# Editing a minibinder against a DUF2853 family protein

The target is a DUF2853 family protein from the Patescibacteria group, possibly a single domain of it.

Target sequence: MATKDEMMEKYKEQLGDLGVAVDEALLDWVVDAVGPANYQDDARTVACSDKSELESVYSGFVADELKETDHEQGMDAIESVCEEMNGINQKYRAVFYYLLAKHYGK

Starting binder sequence: QSAPVREMNARVAALRKMKDAREYFAAMRAAVKYAKTAGNSEAEIARYTKILAEINAEKSAWFLRERHRRRHKRKNNQ

Backbone model:
């Protein structure tokens, strides 16, 4: 089973491949917000083709943690991250959440 | 300046001008890969990685604002 440190390295690598600077404190906060999903194969990635999954990202993170209660605005941010990560086969949930947090100035 | 430096400078200039998000993000990933594989020293890789990350922070914010603007424009044209 992957450790937190091992997953942190994978997340930093994916951020690097995207040309995104790593703020380690922010990444750590996001990894904690993702929680057990970091360590579960299907749950650690986000499928941008799955609308119900994106609605869950909105309600569980964008609204709840990032405090964006305007659904249209939150979904615009989620779709923008999908564009940023387009072409990446495994979109790590923690990386997806990290990019959302950056959009909201965190 | 060397050929890898000229190529990286050209990629940086192109990235700054791109207005299409899909083109931009694909080009950004390609520029990052080039910086890592073009035979550059570790110091040069770090320098270009930082430059690319600075560009990307600015451009990703701009593309979010453009997505929102495009959505409102589409509503007004209906």
């Amino acid at each position: 089973m992957a450790t937190k440190d091992e997953m942190m390295e994978k997340y930093k690598e994916q951020l690097g491949d995207l040309g995104v600077a790593v703020d380690e404190a922010l990444l750590d906060w996001v990894v904690d917000a993702v929680g057990p999903a970091n360590y579960q194969d299907d749950a650690r990635t986000v499928a941008c083709s799955d609308k119900s999954e994106l609605e869950s990202v909105y309600s569980g993170f964008v609204a709840d943690e990032l405090k964006e209660t305007d659904h249209e605005q939150g979904m615009d941010a989620i779709e923008s991250v999908c564009e940023e990560m387009n072409g990446i086969n495994q979109k790590y949930r923690a990386v997806f959440y990290y990019l959302l947090a950056k959009h909201y100035g965190k | 300046q060397s050929a890898p430096v000229r190529e990286m400078n050209a990629r940086v200039a192109a990235l700054r001008k791109m207005k299409d998000a899909r083109e931009y993000f694909a080009a950004m990933r390609a520029a990052v890969k080039y910086a890592k594989t073009a035979g550059n020293s570790e110091a040069e890789i770090a320098r270009y990685t930082k430059i690319l990350a600075e560009i990307n922070a600015e451009k990703s914010a701009w593309f979010l604002r453009e997505r929102h603007r495009r959505r409102h424009k589409r509503k007004n044209n209906q």

Every structure and binding outcome here is computed, and none has been measured.

## Binder helices 2 and 3

Given R29Q/L64R in the binder, the first candidate is expected to roughly equal the starting design in binding. On helix 2, R29 lies against target L18 and I88 and hydrogen-bonds to the N86 backbone; glutamine keeps L18 and bonds to the E84 backbone instead. On helix 3, R64 retains leucine's contact with target H103 but gives up A77. The starting sequence remains the working design.

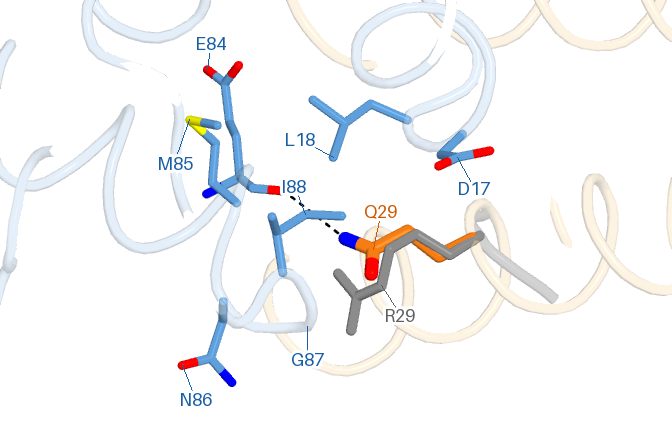
R29Q near target L18, E84, N86 and I88, with the old side chain gray, the new one orange and target residues blue. The close-ups each come from a single predicted structure, whose polar contacts are dashed; a bond that most other predictions lack is treated as absent in the text.

A21L/R22L/R29Y/R67Q is predicted to weaken binding greatly. No reliable complex emerges, so only the old contacts can be read. Binder A21 and R22 only graze the target, whereas R67 forms salt bridges with target E79 and E83. Neutral glutamine cannot supply that charge, a plausible cause among several. The edits are dropped.

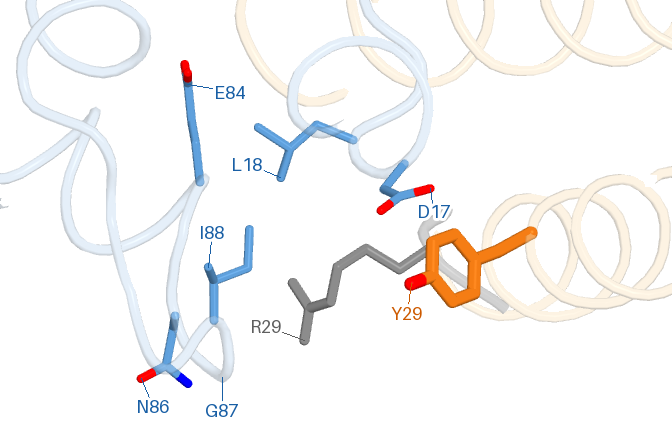
R29Y beside target L18, N86 and I88, with the candidate laid onto the earlier design's pose.

K50E/N56R/W62R/H68S, compared with the working design, is predicted to reduce affinity sharply. The binding pose is uncertain. Binder N56 had hydrogen-bonded to the backbone of target L18 and G19, where a long arginine may not fit, and H68 to target Q73 and D76. K50 and W62 had no lasting contact, though editing them could affect the binder's own fold.

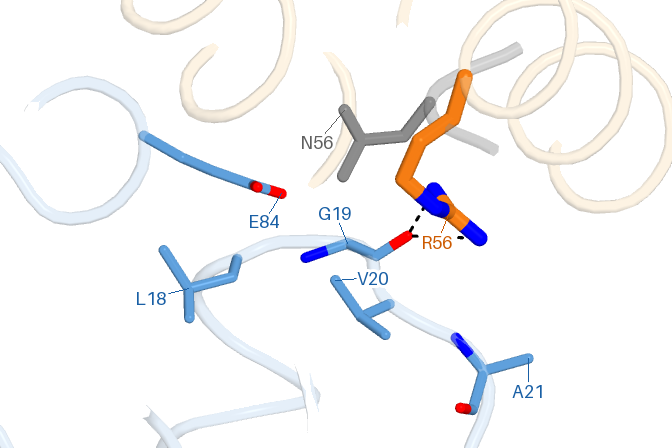
N56R near target L18, G19 and V20.

Given L52R/A53V/R71T/K75E, the model would expect much diminished binding. It cannot place this candidate with confidence. In the working design, R71 pairs with target E72, D76 and E79, and K75 with E72. Removing these positive charges and putting a negative one beside an acidic patch is a likely explanation, though the edits at 52 and 53 may contribute.

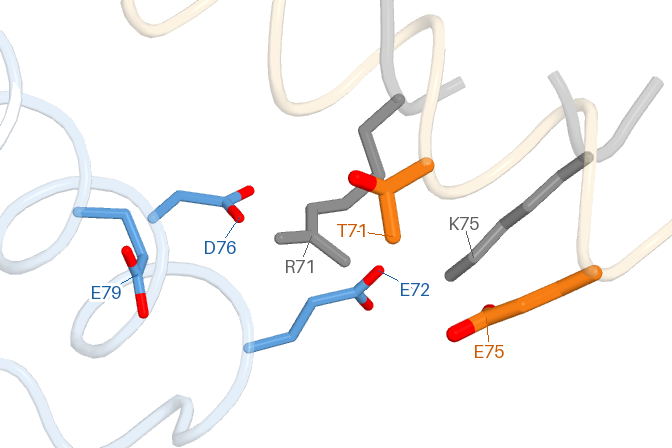
R71T and K75E facing target E72, D76 and E79.

Given A21G/L52K/A53E/L64A, the candidate is expected to fall far short of the working design in binding. K52 gains a hydrogen bond to the target G19 backbone, but N56 loses its backbone bonds in that area. E53 no longer rests on target A21, and A64 loses leucine's contacts with target A77 and H103, probably because it is too short. The new bond apparently cannot offset these losses.

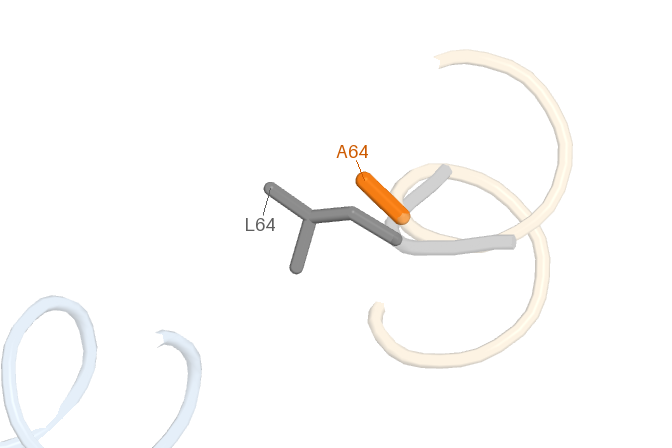
L64A, with the old binder laid onto the new pose and no target residue close enough to be drawn.

In the prediction, R22S/F25K/S60L/H68N weakens binding severely. There is no dependable pose to inspect. F25 had laid its ring against target E83 and E84, and lysine, despite a complementary charge, lacks that flat surface. Leucine at 60 might also crowd target E84 and H103, which serine only brushed. The working design is still the starting one.

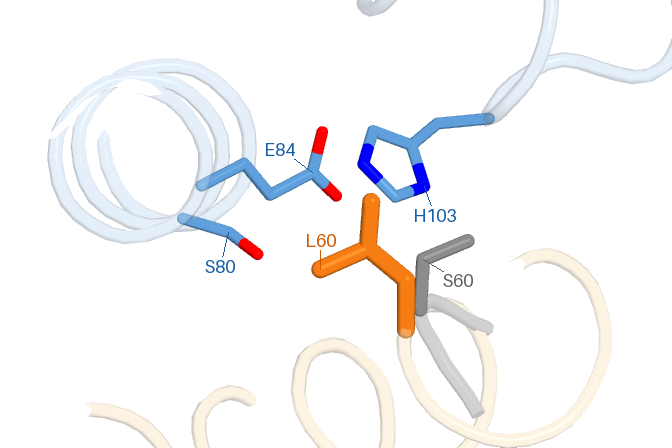
S60L near target S80, E84 and H103, with the candidate laid onto the earlier design's pose.

## The stretch around target E72 and D76

M28V/H68G, compared with the working design, is predicted to enhance affinity. Both edited residues actually touch the target less: V28 gives up methionine's contact with target G19, and G68 loses histidine's hydrogen bonds to target Q73 and D76. Binder L64, however, now reaches target D76 and S80 as well as A77 and H103. The smaller side chains may let helix 3 settle more closely, though neither edit can be credited alone. This candidate becomes the working design.

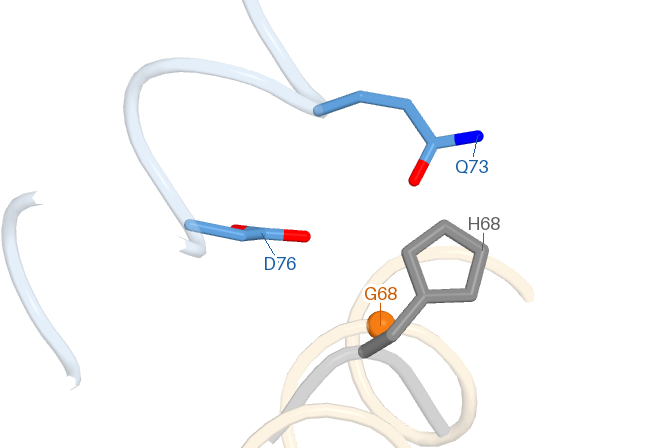
H68G beside target Q73 and D76.

Given R29Y/A53T/L64N/R71H, the model would expect greatly diminished binding. Y29 finds new contacts with target D17, G87 and I88, and T53 stays on target A21. Further along helix 3, N64 holds only target H103, while H71, usually uncharged, loses arginine's salt bridges to target E72 and D76. Binder R67 and K75 lose salt bridges too. These losses probably outweigh what tyrosine adds, and the edits are set aside.

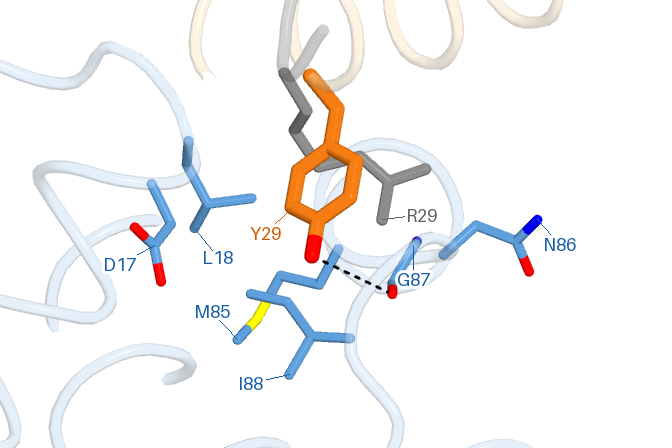
R29Y among target D17, L18, G87 and I88.

Given K36R/L64M/R71Y/K75M, the candidate is expected to bind far less well than the working design. R36 improves on lysine's glancing contact, pairing with target D17 and bonding to the G16 backbone. Yet Y71 and M75 cannot form the salt bridges their predecessors made at target E72 and D76, and M64 loses target D76 and S80. Extra contact on helix 2 again seems a poor trade for charge on helix 3.

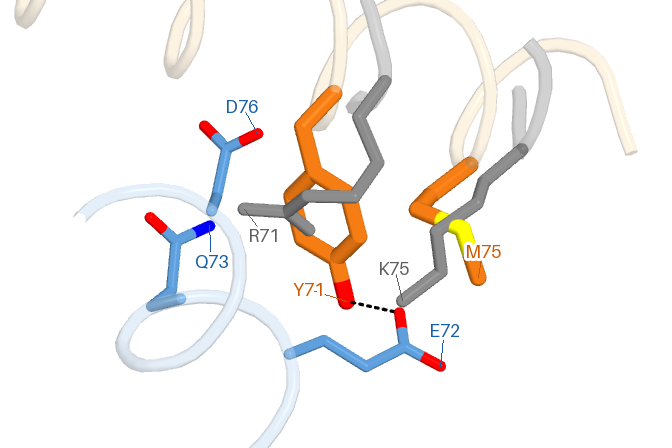
R71Y and K75M opposite target E72, Q73 and D76.

## The surface from target L18 to E84

F25Y/A26P is predicted to leave binding about as it is. Tyrosine lies on target E83 and E84 just as phenylalanine does, and position 26 makes no lasting contact as either residue. Binder N56 trades its backbone bonds at target L18 and G19 for a bond to E84, suggesting that its exact partner can vary. The pair is not carried forward.

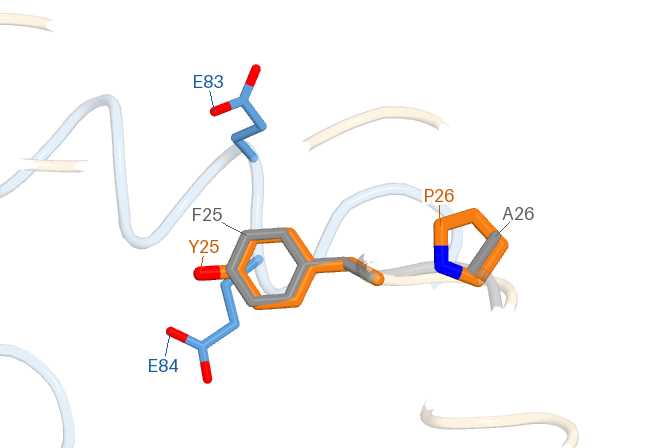
F25Y and A26P, with target E83 and E84.

A53S/A61E/L64R/H72R, compared with the working design, is predicted to reduce affinity substantially. S53 keeps target A21, E61 loses a faint contact with target H103, and binder position 72 stays off the interface. R64 touches only target H103, abandoning D76, A77 and S80. The first candidate tolerated L64R, so either leucine matters more now that it covers more surface, or the accompanying edits are responsible.

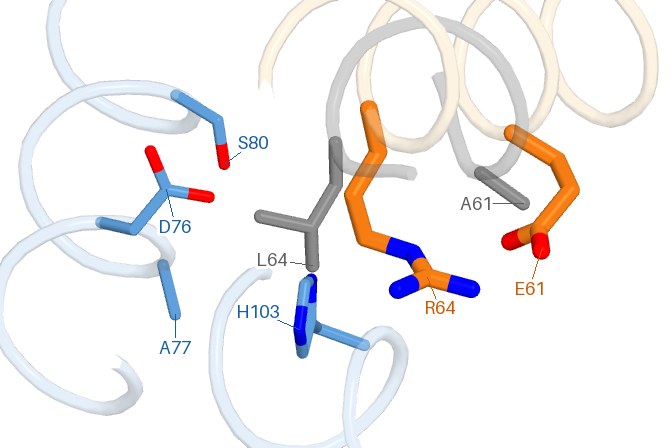
L64R and A61E near target D76, A77, S80 and H103.

Given F25N/N56K, the model would expect severely diminished binding. No trustworthy pose is found. Asparagine removes the ring that covered target E83 and E84, while lysine replaces the compact amide that bonded to the target L18 and G19 backbone. Either could be the cause, since both positions have also been edited in earlier candidates that lost their pose.

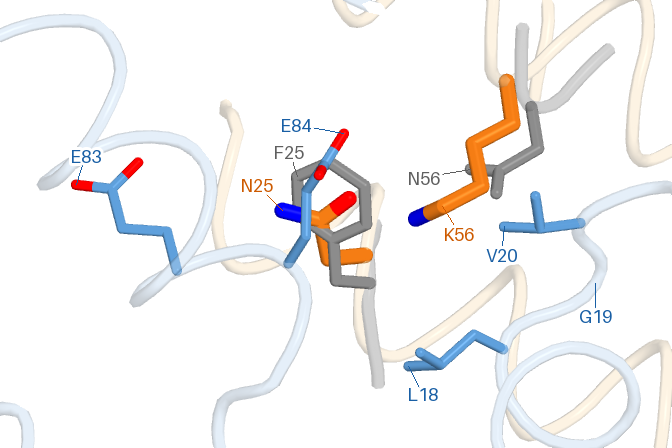
N56K and F25N near target L18, G19, E83 and E84.

Given F25Y/R29H/N40L/G68I, the candidate is expected to surpass the working design in binding. Y25 preserves the ring contact, and H29 stays on target L18 while moving the backbone hydrogen bond from N86 to E84. L40, in a binder loop, has no lasting target contact. I68 rests against target D76, which glycine hardly reached, and should also support a helix better than glycine does. All four edits enter the working design.

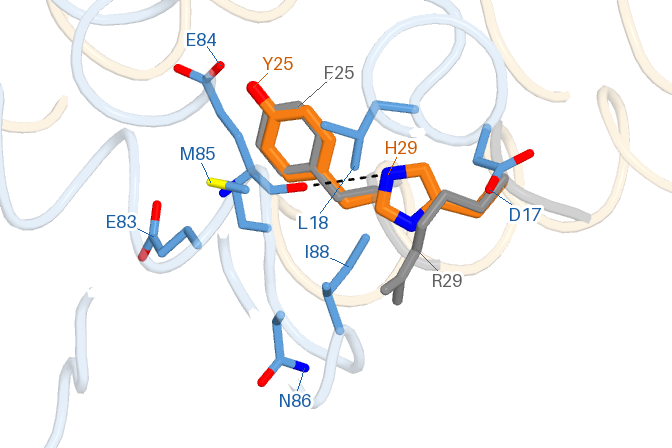
R29H and F25Y beside target L18, E83, E84 and N86.

By prediction, Y25F/H29Q leaves binding essentially as is. F25 covers the same target residues as tyrosine, and Q29 reproduces histidine's contact with target L18 and its bond to the E84 backbone. The tyrosine hydroxyl and histidine ring thus look dispensable. This points toward G68I or N40L for the preceding gain, without isolating either. Y25 and H29 stay.

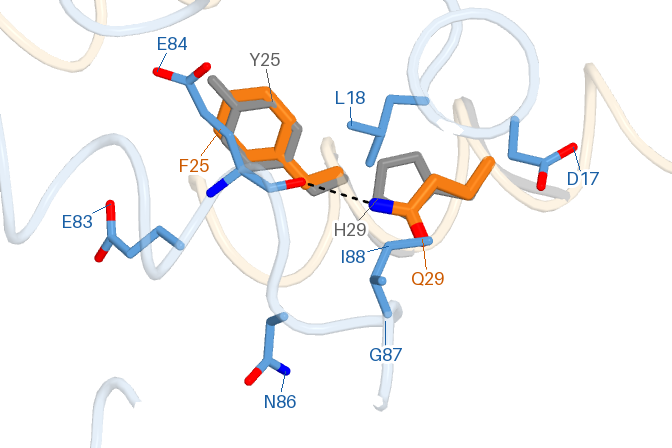
H29Q and Y25F near target L18, E83 and E84.

Y24F/H29Q, compared with the working design, is predicted to roughly preserve affinity. Binder position 24 stays clear of the target with either ring, and Q29 again stands in for histidine at target L18 and E84. Binder V32 slips off target D17 while N56 regains a bond to the G19 backbone, with no evident net effect. The working design is unchanged.

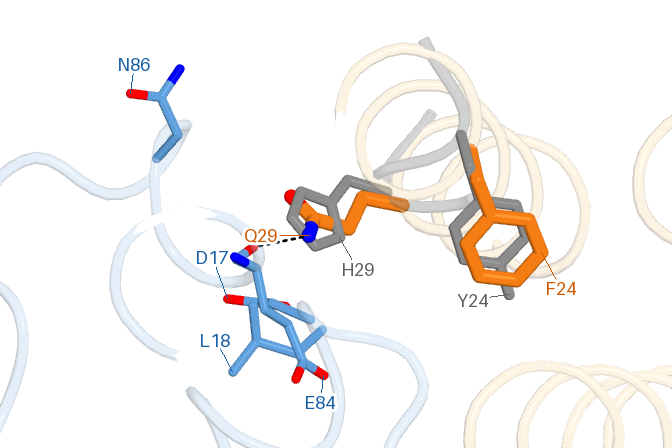
H29Q and Y24F, with target D17, L18, E84 and N86.

## The patches at target H103 and A21

Given Y25N/A53W/L64M/R71K, the model would expect much diminished binding. W53 spreads from target A21 onto G19 and V20, and K71 keeps arginine's salt bridges. However, N25 loses target E83, binder R67 loses its salt bridge to that same residue, and M64 lets go of target D76. The weakened hold around E83 may explain the drop, but the bulk of tryptophan or the other edits could share in it.

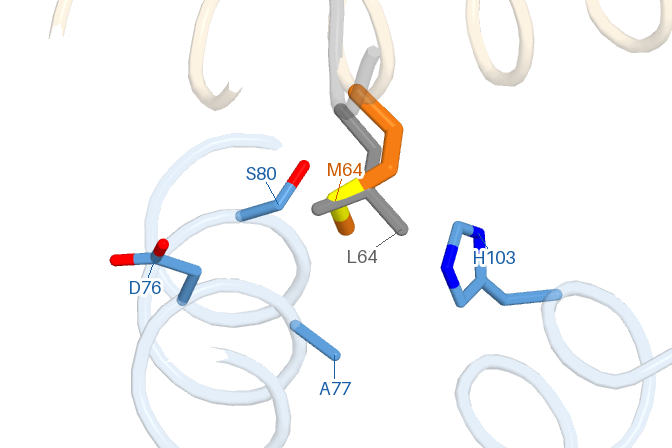
L64M against target D76, A77, S80 and H103.

Given V32M/L64E/R71G/K75Q, the candidate is expected to fall far below the working design in binding. The prediction settles on no credible pose. Glutamate puts negative charge where leucine sat beside target D76, and G71 and Q75 remove the partners of target E72. Poorer charge matching is the likely problem, although the effect of enlarging V32 at target D17 is unknown.

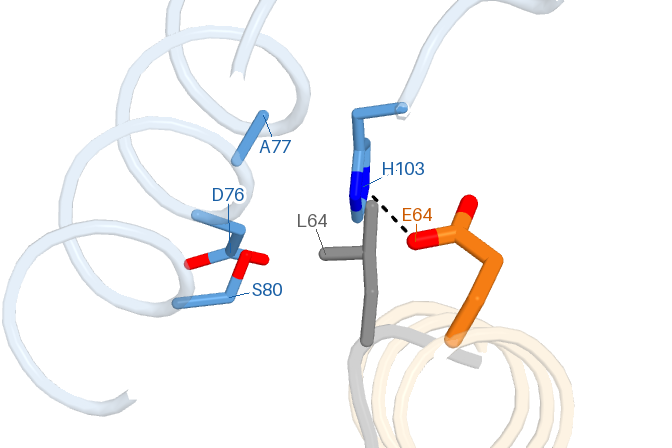
L64E near target D76, A77, S80 and H103.

Y25I/A61L/L64Y/I68N is predicted to weaken binding greatly. I25 keeps target E84 but misses E83, and L61 makes no lasting contact. Y64 retains only target A77 and H103, N68 merely skims target Q73, and binder R67 no longer lies against D76. Target D76 therefore loses much of its cover, which may account for part of the decline. None of these edits is kept.

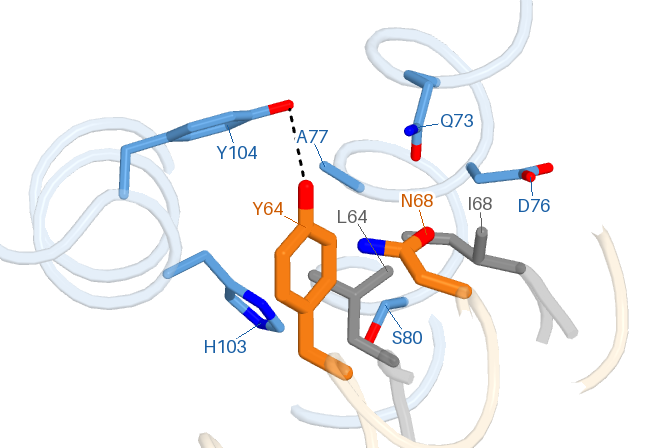
L64Y and I68N near target Q73, D76, A77 and H103.

H29L/A53M, compared with the working design, is predicted to keep affinity about level. L29 gives up the bond to the target E84 backbone but stays on L18 and adds G87. M53 extends from target A21 to V20. Either these changes balance, or both positions are fairly permissive. The working design stays as it is.

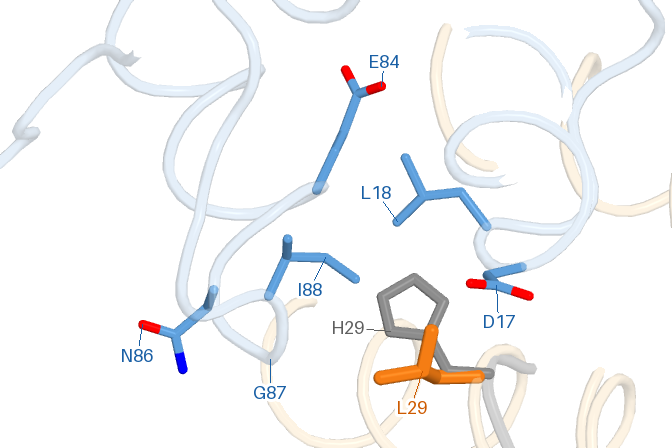
H29L near target L18, E84 and G87.

## What this target wants

The best design overall carries F25Y/M28V/R29H/N40L/H68I relative to the start. It is predicted to bind far better than the starting design, with a confidently modelled interface.

Final binder sequence: QSAPVREMNARVAALRKMKDAREYYAAVHAAVKYAKTAGLSEAEIARYTKILAEINAEKSAWFLRERIRRRHKRKNNQ

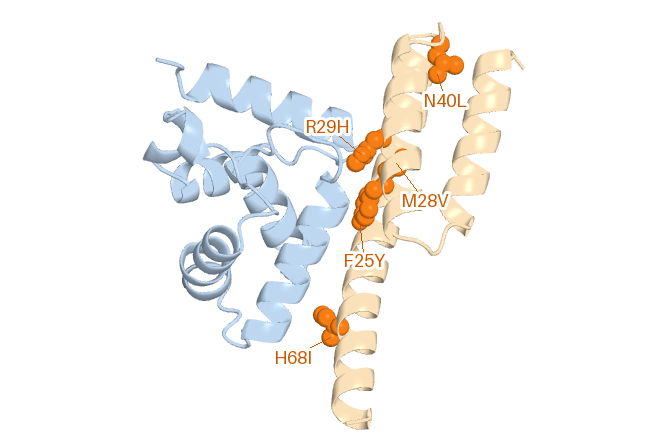
The whole final complex, with the target pale blue, the binder pale orange and side chains that differ from the start as orange spheres.

The predictions favor positive charge along binder helix 3, facing the target's acidic helix: R67 at target E83, R71 at E72 and D76, and K75 at E72. Between these, they favor aliphatic side chains, with L64 spanning target D76, A77, S80 and H103, and I68 resting on D76. The original histidine's hydrogen bonds at 68 appear unnecessary.

On helix 2, they favor an aromatic ring at 25, phenylalanine or tyrosine, over target E83 and E84. Binder V32 and K36 meet target D17. Position 29 is more accommodating, with arginine, glutamine, histidine and leucine all keeping contact with target L18. Back on helix 3, alanine or methionine at 53 suits target A21.

The predictions argue against neutral or acidic residues at binder 67, 71 and 75, losing the ring at 25, and long basic residues at 56. Replacing L64 is also risky, having been tolerated only once, in the starting design. These edits all came in groups, so the patterns are firmer than the verdict on any single residue.